# Redesigning a nanobody against a HicB-like antitoxin

The target was a HicB-like antitoxin domain-containing protein from Hyphomicrobiales.

Target sequence: MFRYYAIVRKDEGSAFGIEFPDFPCVFSAADEEKDIVAKAIEALQLYFEDVDKYPQPTSYDTLVSRTEIKQSLAEGAFLISVPLIVNDTEVVRANVTFERGLLNAIDNAAKTRGLSRSAFLANAAKHEIET

Starting nanobody, numbered sequentially along the chain: QVQLVESGGGSVQAGGSLRLSCAASGTTSGIVTVGWFRQAPGKEREGVAALRVKRGKTYYADSVKGRFTVSLDNAKNTVYLQMNSLKPEDTALYYCAAIERYFTEFLSPGYYAYWGQGTQVTVSA

The two are predicted to dock like this:
Amino acid sequence: MFRYYAIVRKDEGSAFGIEFPDFPCVFSAADEEKDIVAKAIEALQLYFEDVDKYPQPTSYDTLVSRTEIKQSLAEGAFLISVPLIVNDTEVVRANVTFERGLLNAIDNAAKTRGLSRSAFLANAAKHEIET
Amino acid sequence: QVQLVESGGGSVQAGGSLRLSCAASGTTSGIVTVGWFRQAPGKEREGVAALRVKRGKTYYADSVKGRFTVSLDNAKNTVYLQMNSLKPEDTALYYCAAIERYFTEFLSPGYYAYWGQGTQVTVSA
């Protein structure tokens, strides 16, 4: 799993603009602040459908030393750290152990939503990683 | 650096078909998405269809879904828009456009960098 910085800006009367210093060809937009991270993840996932190589993320200290980043921050832009799960969909078996009460609760919640145990756990873990 | 030239426009009766071509030249290796847009008189330019070049994934406006098909011929650097079951409301100036950026709003014209000159499509009742 990688974390890449995005730079976010909002001009008056517009959506939040999202750009990625590590990926100059990737951009996104969000209408509301609460959607910024989800829209950023969506744009990176689109890029990595086409590109298999994950570059080393640029550090905060390196980013804020760049003239164009300093200028953007001075104008009210801000950085966010965007989590990205590697795009590898090969299914593998894993063994896990739970307290009995929690596992029963997991299985009941999965059943209520029409999900398998594995699908429920994968969704919950993805949500926790991406928030 | 990217030149786009549309062709294949013309007049047809309702229910007819046309195929538009968008030939790309210049430094085309960086193109991520090609889109088709249209503008009827007195209306704003609207997205019709888009194609992601590398994997061929396609996107359509609801108004044309099931009737229009976008495709790519890599050997000719040409994107096609096959328009079937044409209606009078499809009458417009059709443009192709390209972008060298990854962006998920494929039918939004404001994000496209390169534009063709347009080709007229007229559908009579």
């Amino acid at each position: 799993m990688f974390r890449y910085y995005a730079i976010v800006r909002k001009d008056e009367g517009s959506a939040f603009g999202i750009e990625f210093p590590d990926f100059p060809c990737v951009f996104s937009a969000a209408d509301e602040e609460k959607d910024i991270v989800a829209k950023a993840i969506e744009a990176l996932q689109l890029y990595f459908e086409d590109v298999d190589k994950y570059p080393q993320p640029t550090s905060y200290d390196t980013l804020v030393s760049r003239t164009e980043i300093k200028q953007s921050l001075a104008e009210g832009a801000f950085l966010i750290s965007v989590p990205l799960i590697v795009n590898d969909t090969e299914v593998v078996r894993a063994n896990v152990t739970f307290e009995r009460g929690l596992l029963n609760a997991i299985d009941n919640a999965a059943k209520t939503r029409g999900l398998s145990r594995s699908a429920f756990l994968a969704n919950a873990a993805k949500h926790e990683i991406e928030t | 650096q990217v030149q786009l030239v549309e062709s294949g426009g013309g007049s047809v009766q309702a229910g007819g078909s046309l195929r538009l071509s968008c030939a790309a030249s210049g430094t085309t290796s960086g193109i991520v998405t090609v889109g088709w847009f249209r503008q009827a008189p007195g209306k704003e330019r609207e997205g019709v269809a888009a194609l992601r070049v590398k994997r061929g994934k396609t996107y359509y406006a609801d108004s044309v879904k099931g009737r229009f098909t976008v495709s790519l011929d890599n050997a000719k650097n040409t994107v096609y828009l096959q328009m079937n079951s044409l209606k009078p409301e499809d009458t417009a100036l059709y443009y192709c456009a390209a972008i060298e950026r990854y962006f998920t709003e494929f039918l939004s014209p404001g994000y496209y960098a390169y534009w063709g000159q347009g080709t007229q499509v007229t559908v009579s009742a």

All structures and outcomes here were computed, with no binding measurements behind them.

1. The first trial changed Tyr102Phe and Tyr111Arg, both in the binder's CDR3, and predicted affinity was much lower. Tyr102 had made main-chain hydrogen bonds with target Cys25 and Phe27. It had also lain against the target's loop residues Cys25 and Val26 and helix residues Leu46, Tyr47 and Asp50, with a hydrogen bond to Asp50. Tyr111 had no persistent contact. The variant could not be placed reliably on the target. Loss of the Tyr102 hydroxyl was a plausible cause, though the new arginine may have contributed. The starting design remained the baseline.

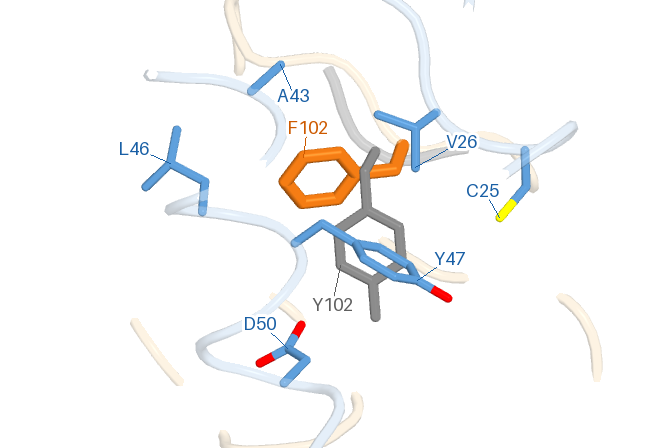
Tyr102Phe, with the old side chain in gray, the new one in orange, and target residues including Leu46, Tyr47 and Asp50 in blue. Each close-up shows one of several predicted models, with close polar atoms joined by dashes; only those that persist from model to model count as bonds in the text.

2. Phe103Lys and Thr104His, also in CDR3, lowered predicted affinity and were dropped. Phe103 had covered target Phe27 and the strand residues Ser28 and Ala29, whereas lysine reached only Phe27. Histidine still touched target Glu42 but lacked the threonine's hydrogen bond to it. Binder Glu105 also lost its salt bridge to target Lys39. New links from binder Arg55 to target Asp50 and Asp52 apparently did not make up for the looser CDR3.

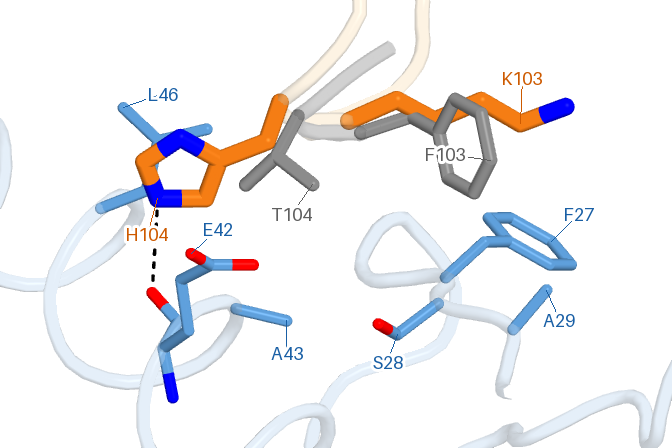
Phe103Lys and Thr104His with target Phe27, Ser28, Ala29 and Glu42.

3. With Arg55Asn, a single change in CDR2, predicted affinity was higher. The arginine had rested against Glu49 on the target helix and hydrogen-bonded to its backbone, while asparagine bonded to the side chain instead. A short, neutral donor seemed to fit this spot better than a long cation, despite the acidic surroundings. This design became the baseline.

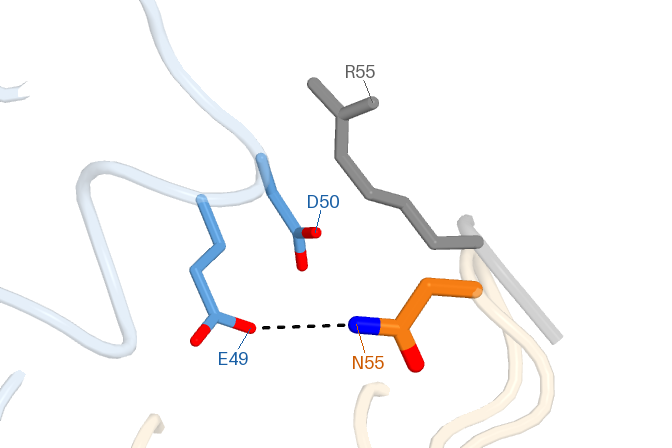
Arg55Asn beside target Glu49 and Asp50.

4. Gly110Ser in CDR3 left predicted affinity about the same. Neither residue made lasting contact with the target, so the added hydroxyl probably had nothing to offer the interface. The baseline kept glycine.

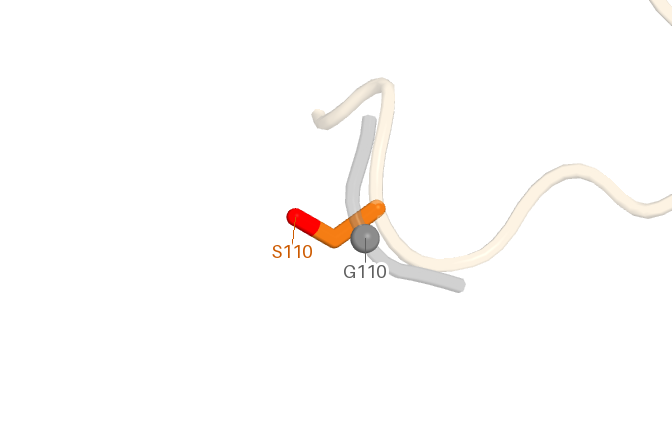
Gly110Ser, with no target residue near enough to be drawn.

5. The CDR3 pair Arg101Tyr and Tyr111Phe made no appreciable difference to predicted affinity and was not kept. Tyr101 lay against target Cys25 and Phe27 just as arginine had, suggesting that this position supplied contact surface and did not need a charge. In the current baseline, binder Tyr111 also touched target Phe27. Phenylalanine let that contact go, at no evident net cost to the pair.

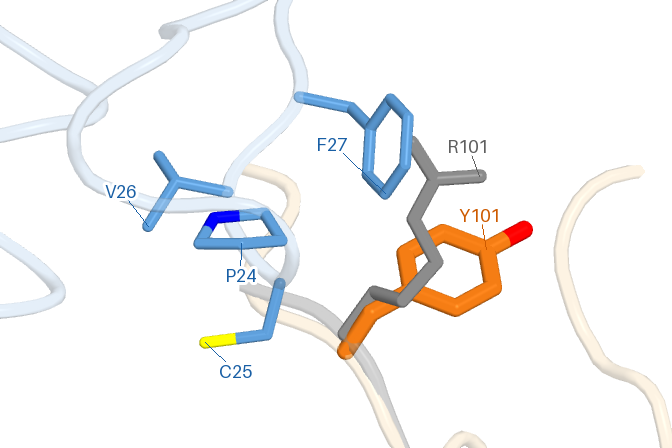
Arg101Tyr next to the target loop from Pro24 to Phe27.

6. Combining Lys54Arg in CDR2 with Arg101Gly in CDR3 gave lower predicted affinity, and the baseline stood. Arg54 stayed against target Asp50 but lost the lysine's hydrogen bond to that residue's backbone. Glycine, having no side chain, only grazed target Cys25 and Phe27. Binder Thr104 gained a hydrogen bond to target Ser28. Uncovering the nonpolar patch beside position 101 was a likely cost, although this trial alone could not separate the changes.

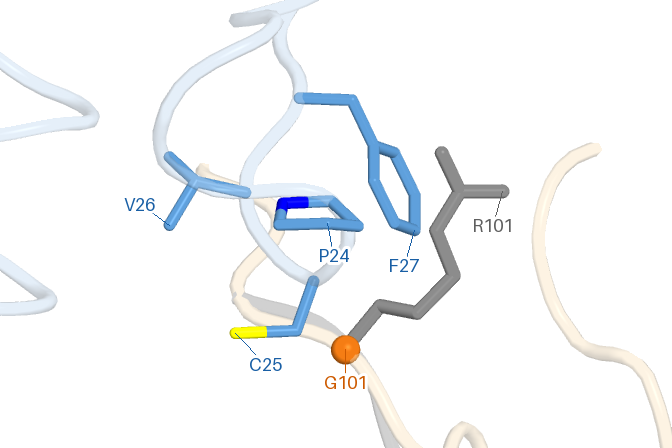
Arg101Gly with target Pro24, Cys25, Val26 and Phe27.

7. Asn55Lys in CDR2 and Thr104Met in CDR3 together lowered predicted affinity. Lysine gave up the hydrogen bond to target Glu49 for contact with target Asp50 and a salt bridge to target Asp52. Thr104 had nestled against Glu42, Ala43 and Leu46 of the target helix, and methionine, although larger, no longer touched Ala43. Elsewhere, binder Arg52 gained a hydrogen bond to the backbone of target Leu46, while binder Tyr111 left target Phe27. Either longer side chain may have fitted poorly, and neither was carried forward.

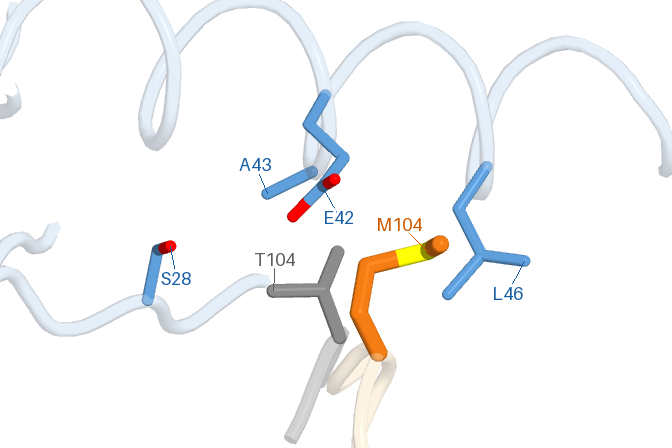
Thr104Met among target Ser28, Glu42, Ala43 and Leu46.

8. After Tyr102His and Phe106Leu in CDR3, predicted affinity was far lower, so both were discarded. Tyr102 had spanned the target's loop and helix, and Phe106 had joined it against target Leu46. No dependable complex emerged to show the new contacts. Both replacements were smaller than the originals, so poorer coverage of this hydrophobic surface was a reasonable guess.

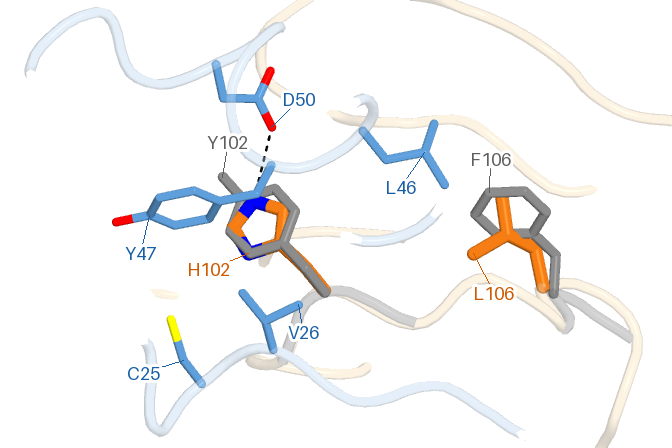
Tyr102His and Phe106Leu with target Cys25, Val26, Leu46, Tyr47 and Asp50.

9. Arg52Leu in CDR2, paired with Tyr111Trp in CDR3, sent predicted affinity sharply lower. Binder Arg52 had leaned on target Leu46 while forming salt bridges with target Glu49 and Asp50, and Tyr111 had touched target Phe27. The variant's binding mode was too uncertain to read. Leucine could supply nonpolar contact but no charge pairing, which may explain the drop, though the bulky tryptophan could also have interfered. The baseline was unchanged.

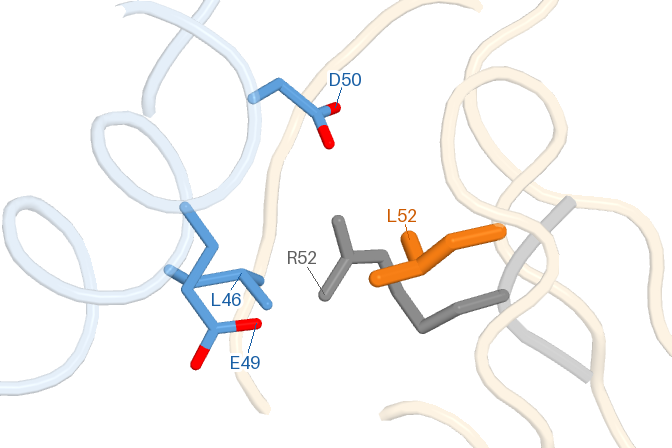
Arg52Leu facing target Leu46, Glu49 and Asp50.

10. Lys54Arg in CDR2 came up again, now with Ile99Ala in CDR3, and predicted affinity was higher. As in trial 6, Arg54 touched target Asp50 without the backbone hydrogen bond, and binder Thr104 gained a hydrogen bond to target Ser28. Binder Phe103 lost its contact with that serine. Neither isoleucine nor alanine at 99 engaged the target consistently, and the contacts did not clearly explain the gain. The contrast with trial 6 did suggest that Gly101 had been the liability there, that Ala99 helped shape the loop here, or both. Both changes entered the baseline.

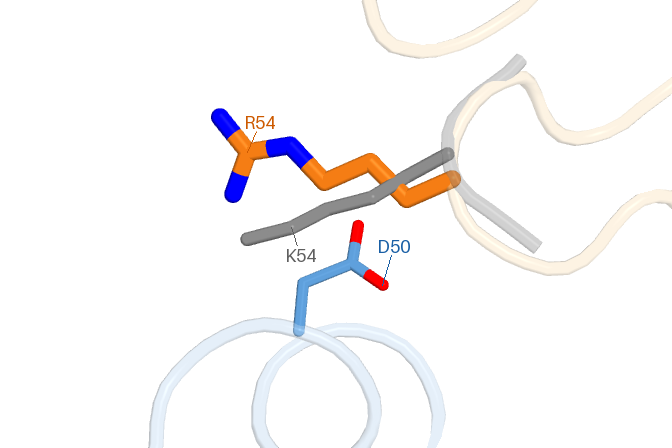
Lys54Arg beside target Asp50.

11. Arg52Lys in CDR2 and Thr104Ile in CDR3 gave much lower predicted affinity and were set aside. Arg52 had paired with target Glu49 and Asp50, while Thr104 had bonded to target Ser28 and touched target Glu42 and Ala43. The variant found no well-defined position on the target. Lysine kept the charge but lacked the broad guanidinium group suited to bridging neighbouring carboxylates, and isoleucine kept the branching but lacked the hydroxyl. Either loss could have mattered.

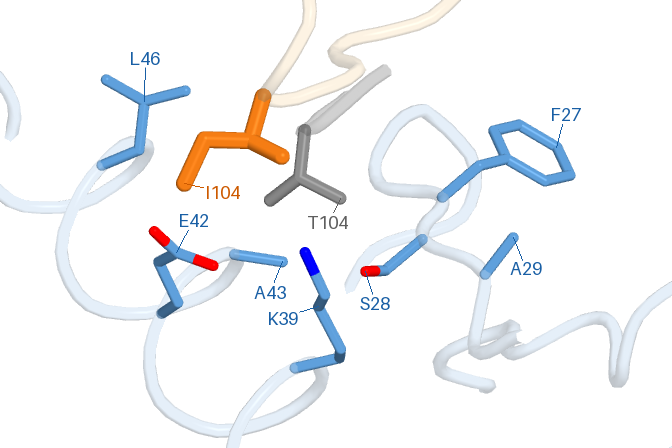
Thr104Ile with surrounding target residues including Ser28, Glu42, Ala43 and Leu46.

12. Asn55Arg restored the starting residue in CDR2, and predicted affinity was lower. Arginine traded the hydrogen bond to the side chain of target Glu49 for one to its backbone and added a salt bridge to target Asp50. Meanwhile, binder Lys57 lost its own salt bridge to Glu49. Another cation may simply have competed with its basic neighbours for the same acids. The result agreed with trial 3, and Asn55 stayed.

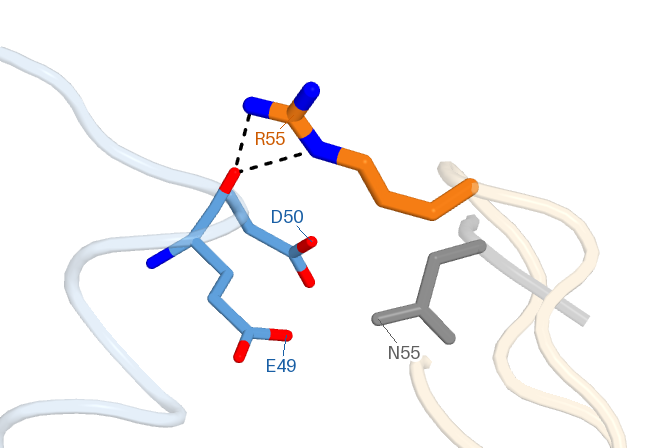
Asn55Arg with target Glu49 and Asp50.

13. Tyr102Phe and Tyr111Arg, the CDR3 pair from trial 1, lowered predicted affinity on this baseline too, though less severely. Phe102 kept the main-chain bonds and the contacts with target Val26, Leu46 and Tyr47, but it lost Asp50 altogether and no longer lay against Cys25. Arg111 gave up target Phe27 and merely brushed Ala29. Binder Arg52 and Arg54 found the backbone of target Tyr47, with Arg54 leaving Asp50. The links from binder Thr104 to target Ser28 and from binder Glu105 to target Lys39 also disappeared. This suggested that the Tyr102 hydroxyl helped hold the wider interface in register, although Arg111 again confounded the reading. Neither change was kept.

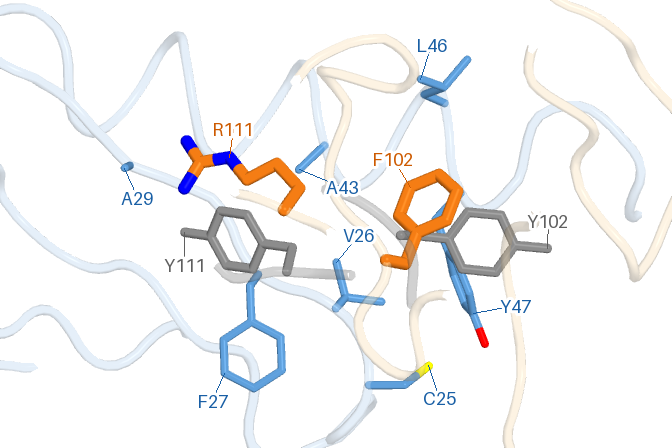
Tyr102Phe and Tyr111Arg with target residues including Val26, Phe27, Ala29, Leu46 and Tyr47.

14. With Arg101Tyr and Tyr102Asp side by side in CDR3, predicted affinity was far lower, and the baseline held. Arg101 had touched target Phe27 and Tyr102 had bridged loop and helix, but the variant gave no trustworthy complex. Since Tyr101 had been tolerated in trial 5, aspartate was the likelier cause. It would have removed the ring from a hydrophobic site and put a negative charge near target Asp50.

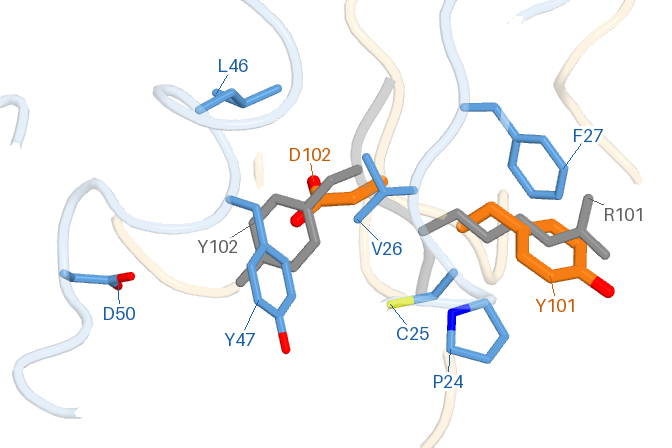
Arg101Tyr and Tyr102Asp with target Pro24 to Phe27, Leu46, Tyr47 and Asp50.

15. Arg54Gly, alone in CDR2, lowered predicted affinity. Arginine had rested on target Asp50, which glycine scarcely reached. The lost contact, the removal of a positive charge near an acidic patch and a more flexible loop could each have played a part. Arg54 was retained.

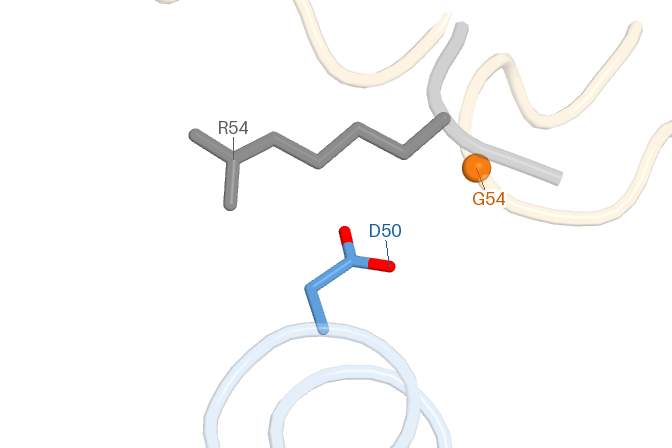
Arg54Gly next to target Asp50.

16. The CDR3 changes Arg101Val and Leu107Phe produced higher predicted affinity. Valine touched both target Cys25 and Phe27, where arginine in this baseline had reached only Phe27. Position 107 had no stable target contact before or after. Binder Thr104 gained a main-chain hydrogen bond with target Phe27 and settled against Ser28. Valine favors an extended backbone and may have improved the strand-like pairing, but an indirect effect of Phe107 was also possible. The two were carried forward together.

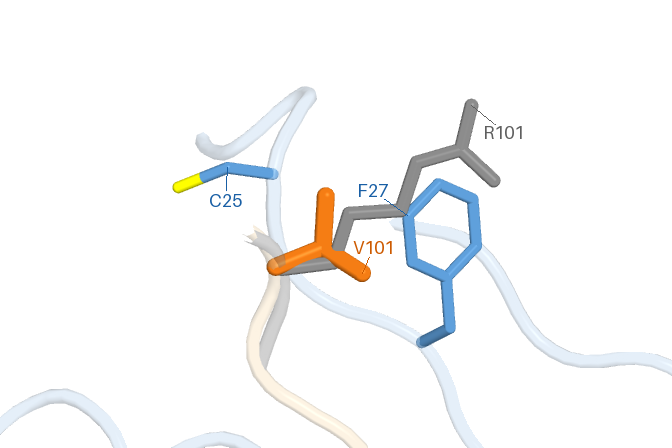
Arg101Val beside target Cys25 and Phe27.

17. Tyr102Val and Glu105Leu in CDR3 made predicted affinity much lower, and neither was adopted. Val102 preserved the main-chain bonds and still touched target Val26, Leu46 and Tyr47, but lost both contact and hydrogen bond with Asp50. Glu105 had lain along target Ser28 and Ala29, bonded to the Ala29 backbone and formed a salt bridge with target Lys39. Leucine made only glancing contact with Ala29, and binder Thr104 no longer sat against Ser28. Backbone pairing and nonpolar contact were apparently not enough without these polar anchors.

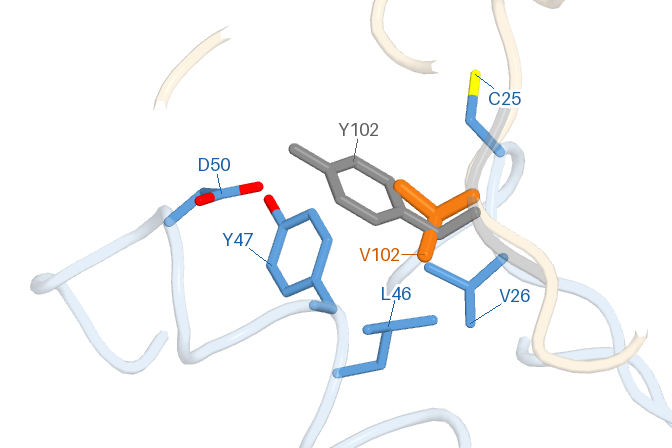
Tyr102Val among target Cys25, Val26, Leu46, Tyr47 and Asp50.

The best design was the one from trial 16, carrying Lys54Arg, Arg55Asn, Ile99Ala, Arg101Val and Leu107Phe. Its predicted affinity was much higher than that of the starting nanobody, and its interface was modelled with confidence.

Final sequence: QVQLVESGGGSVQAGGSLRLSCAASGTTSGIVTVGWFRQAPGKEREGVAALRVRNGKTYYADSVKGRFTVSLDNAKNTVYLQMNSLKPEDTALYYCAAAEVYFTEFFSPGYYAYWGQGTQVTVSA

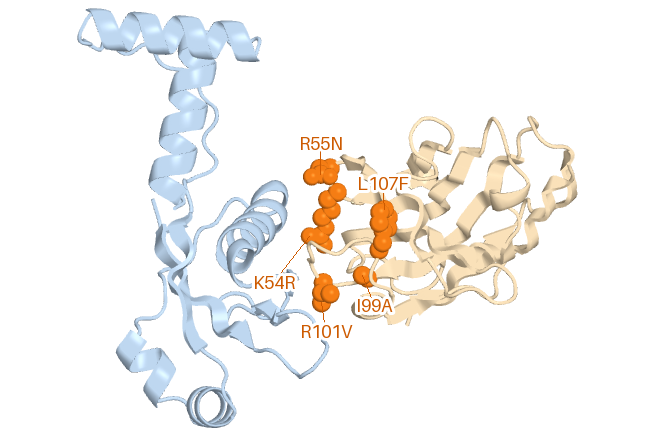
The whole final complex, with the target in pale blue, the binder in pale orange and the side chains that differ from the start as orange spheres.

Against this target, the predictions favored a CDR3 that paired its backbone with target Cys25 and Phe27 while reaching across to the helix. Binder Tyr102 sat at the centre, with its ring against target Val26, Leu46 and Tyr47 and its hydroxyl at Asp50. Every variant that replaced it had lower predicted affinity, though each carried a second change. Around it, the favored binder had a side chain at 101 able to cover target Cys25 and Phe27, a small hydroxyl-bearing threonine at 104 for target Ser28, and glutamate at 105 for target Lys39. Aromatic rings at 103 and 111 met target Phe27, and another at 106 met target Leu46. Binder Ala99 and Phe107 accompanied gains without steady target contact, and their own contributions remained unresolved.

In CDR2, the predictions favored a specific arrangement around target Glu49 and Asp50: binder Arg52 bridging both, a long basic side chain at 54, a short neutral asparagine at 55, and Lys57 paired with Glu49. They disfavored another positive charge at 55, glycine at 54 and probably at 101, and the paired changes that replaced Arg52, Tyr102 or Thr104, even when the substitution looked conservative.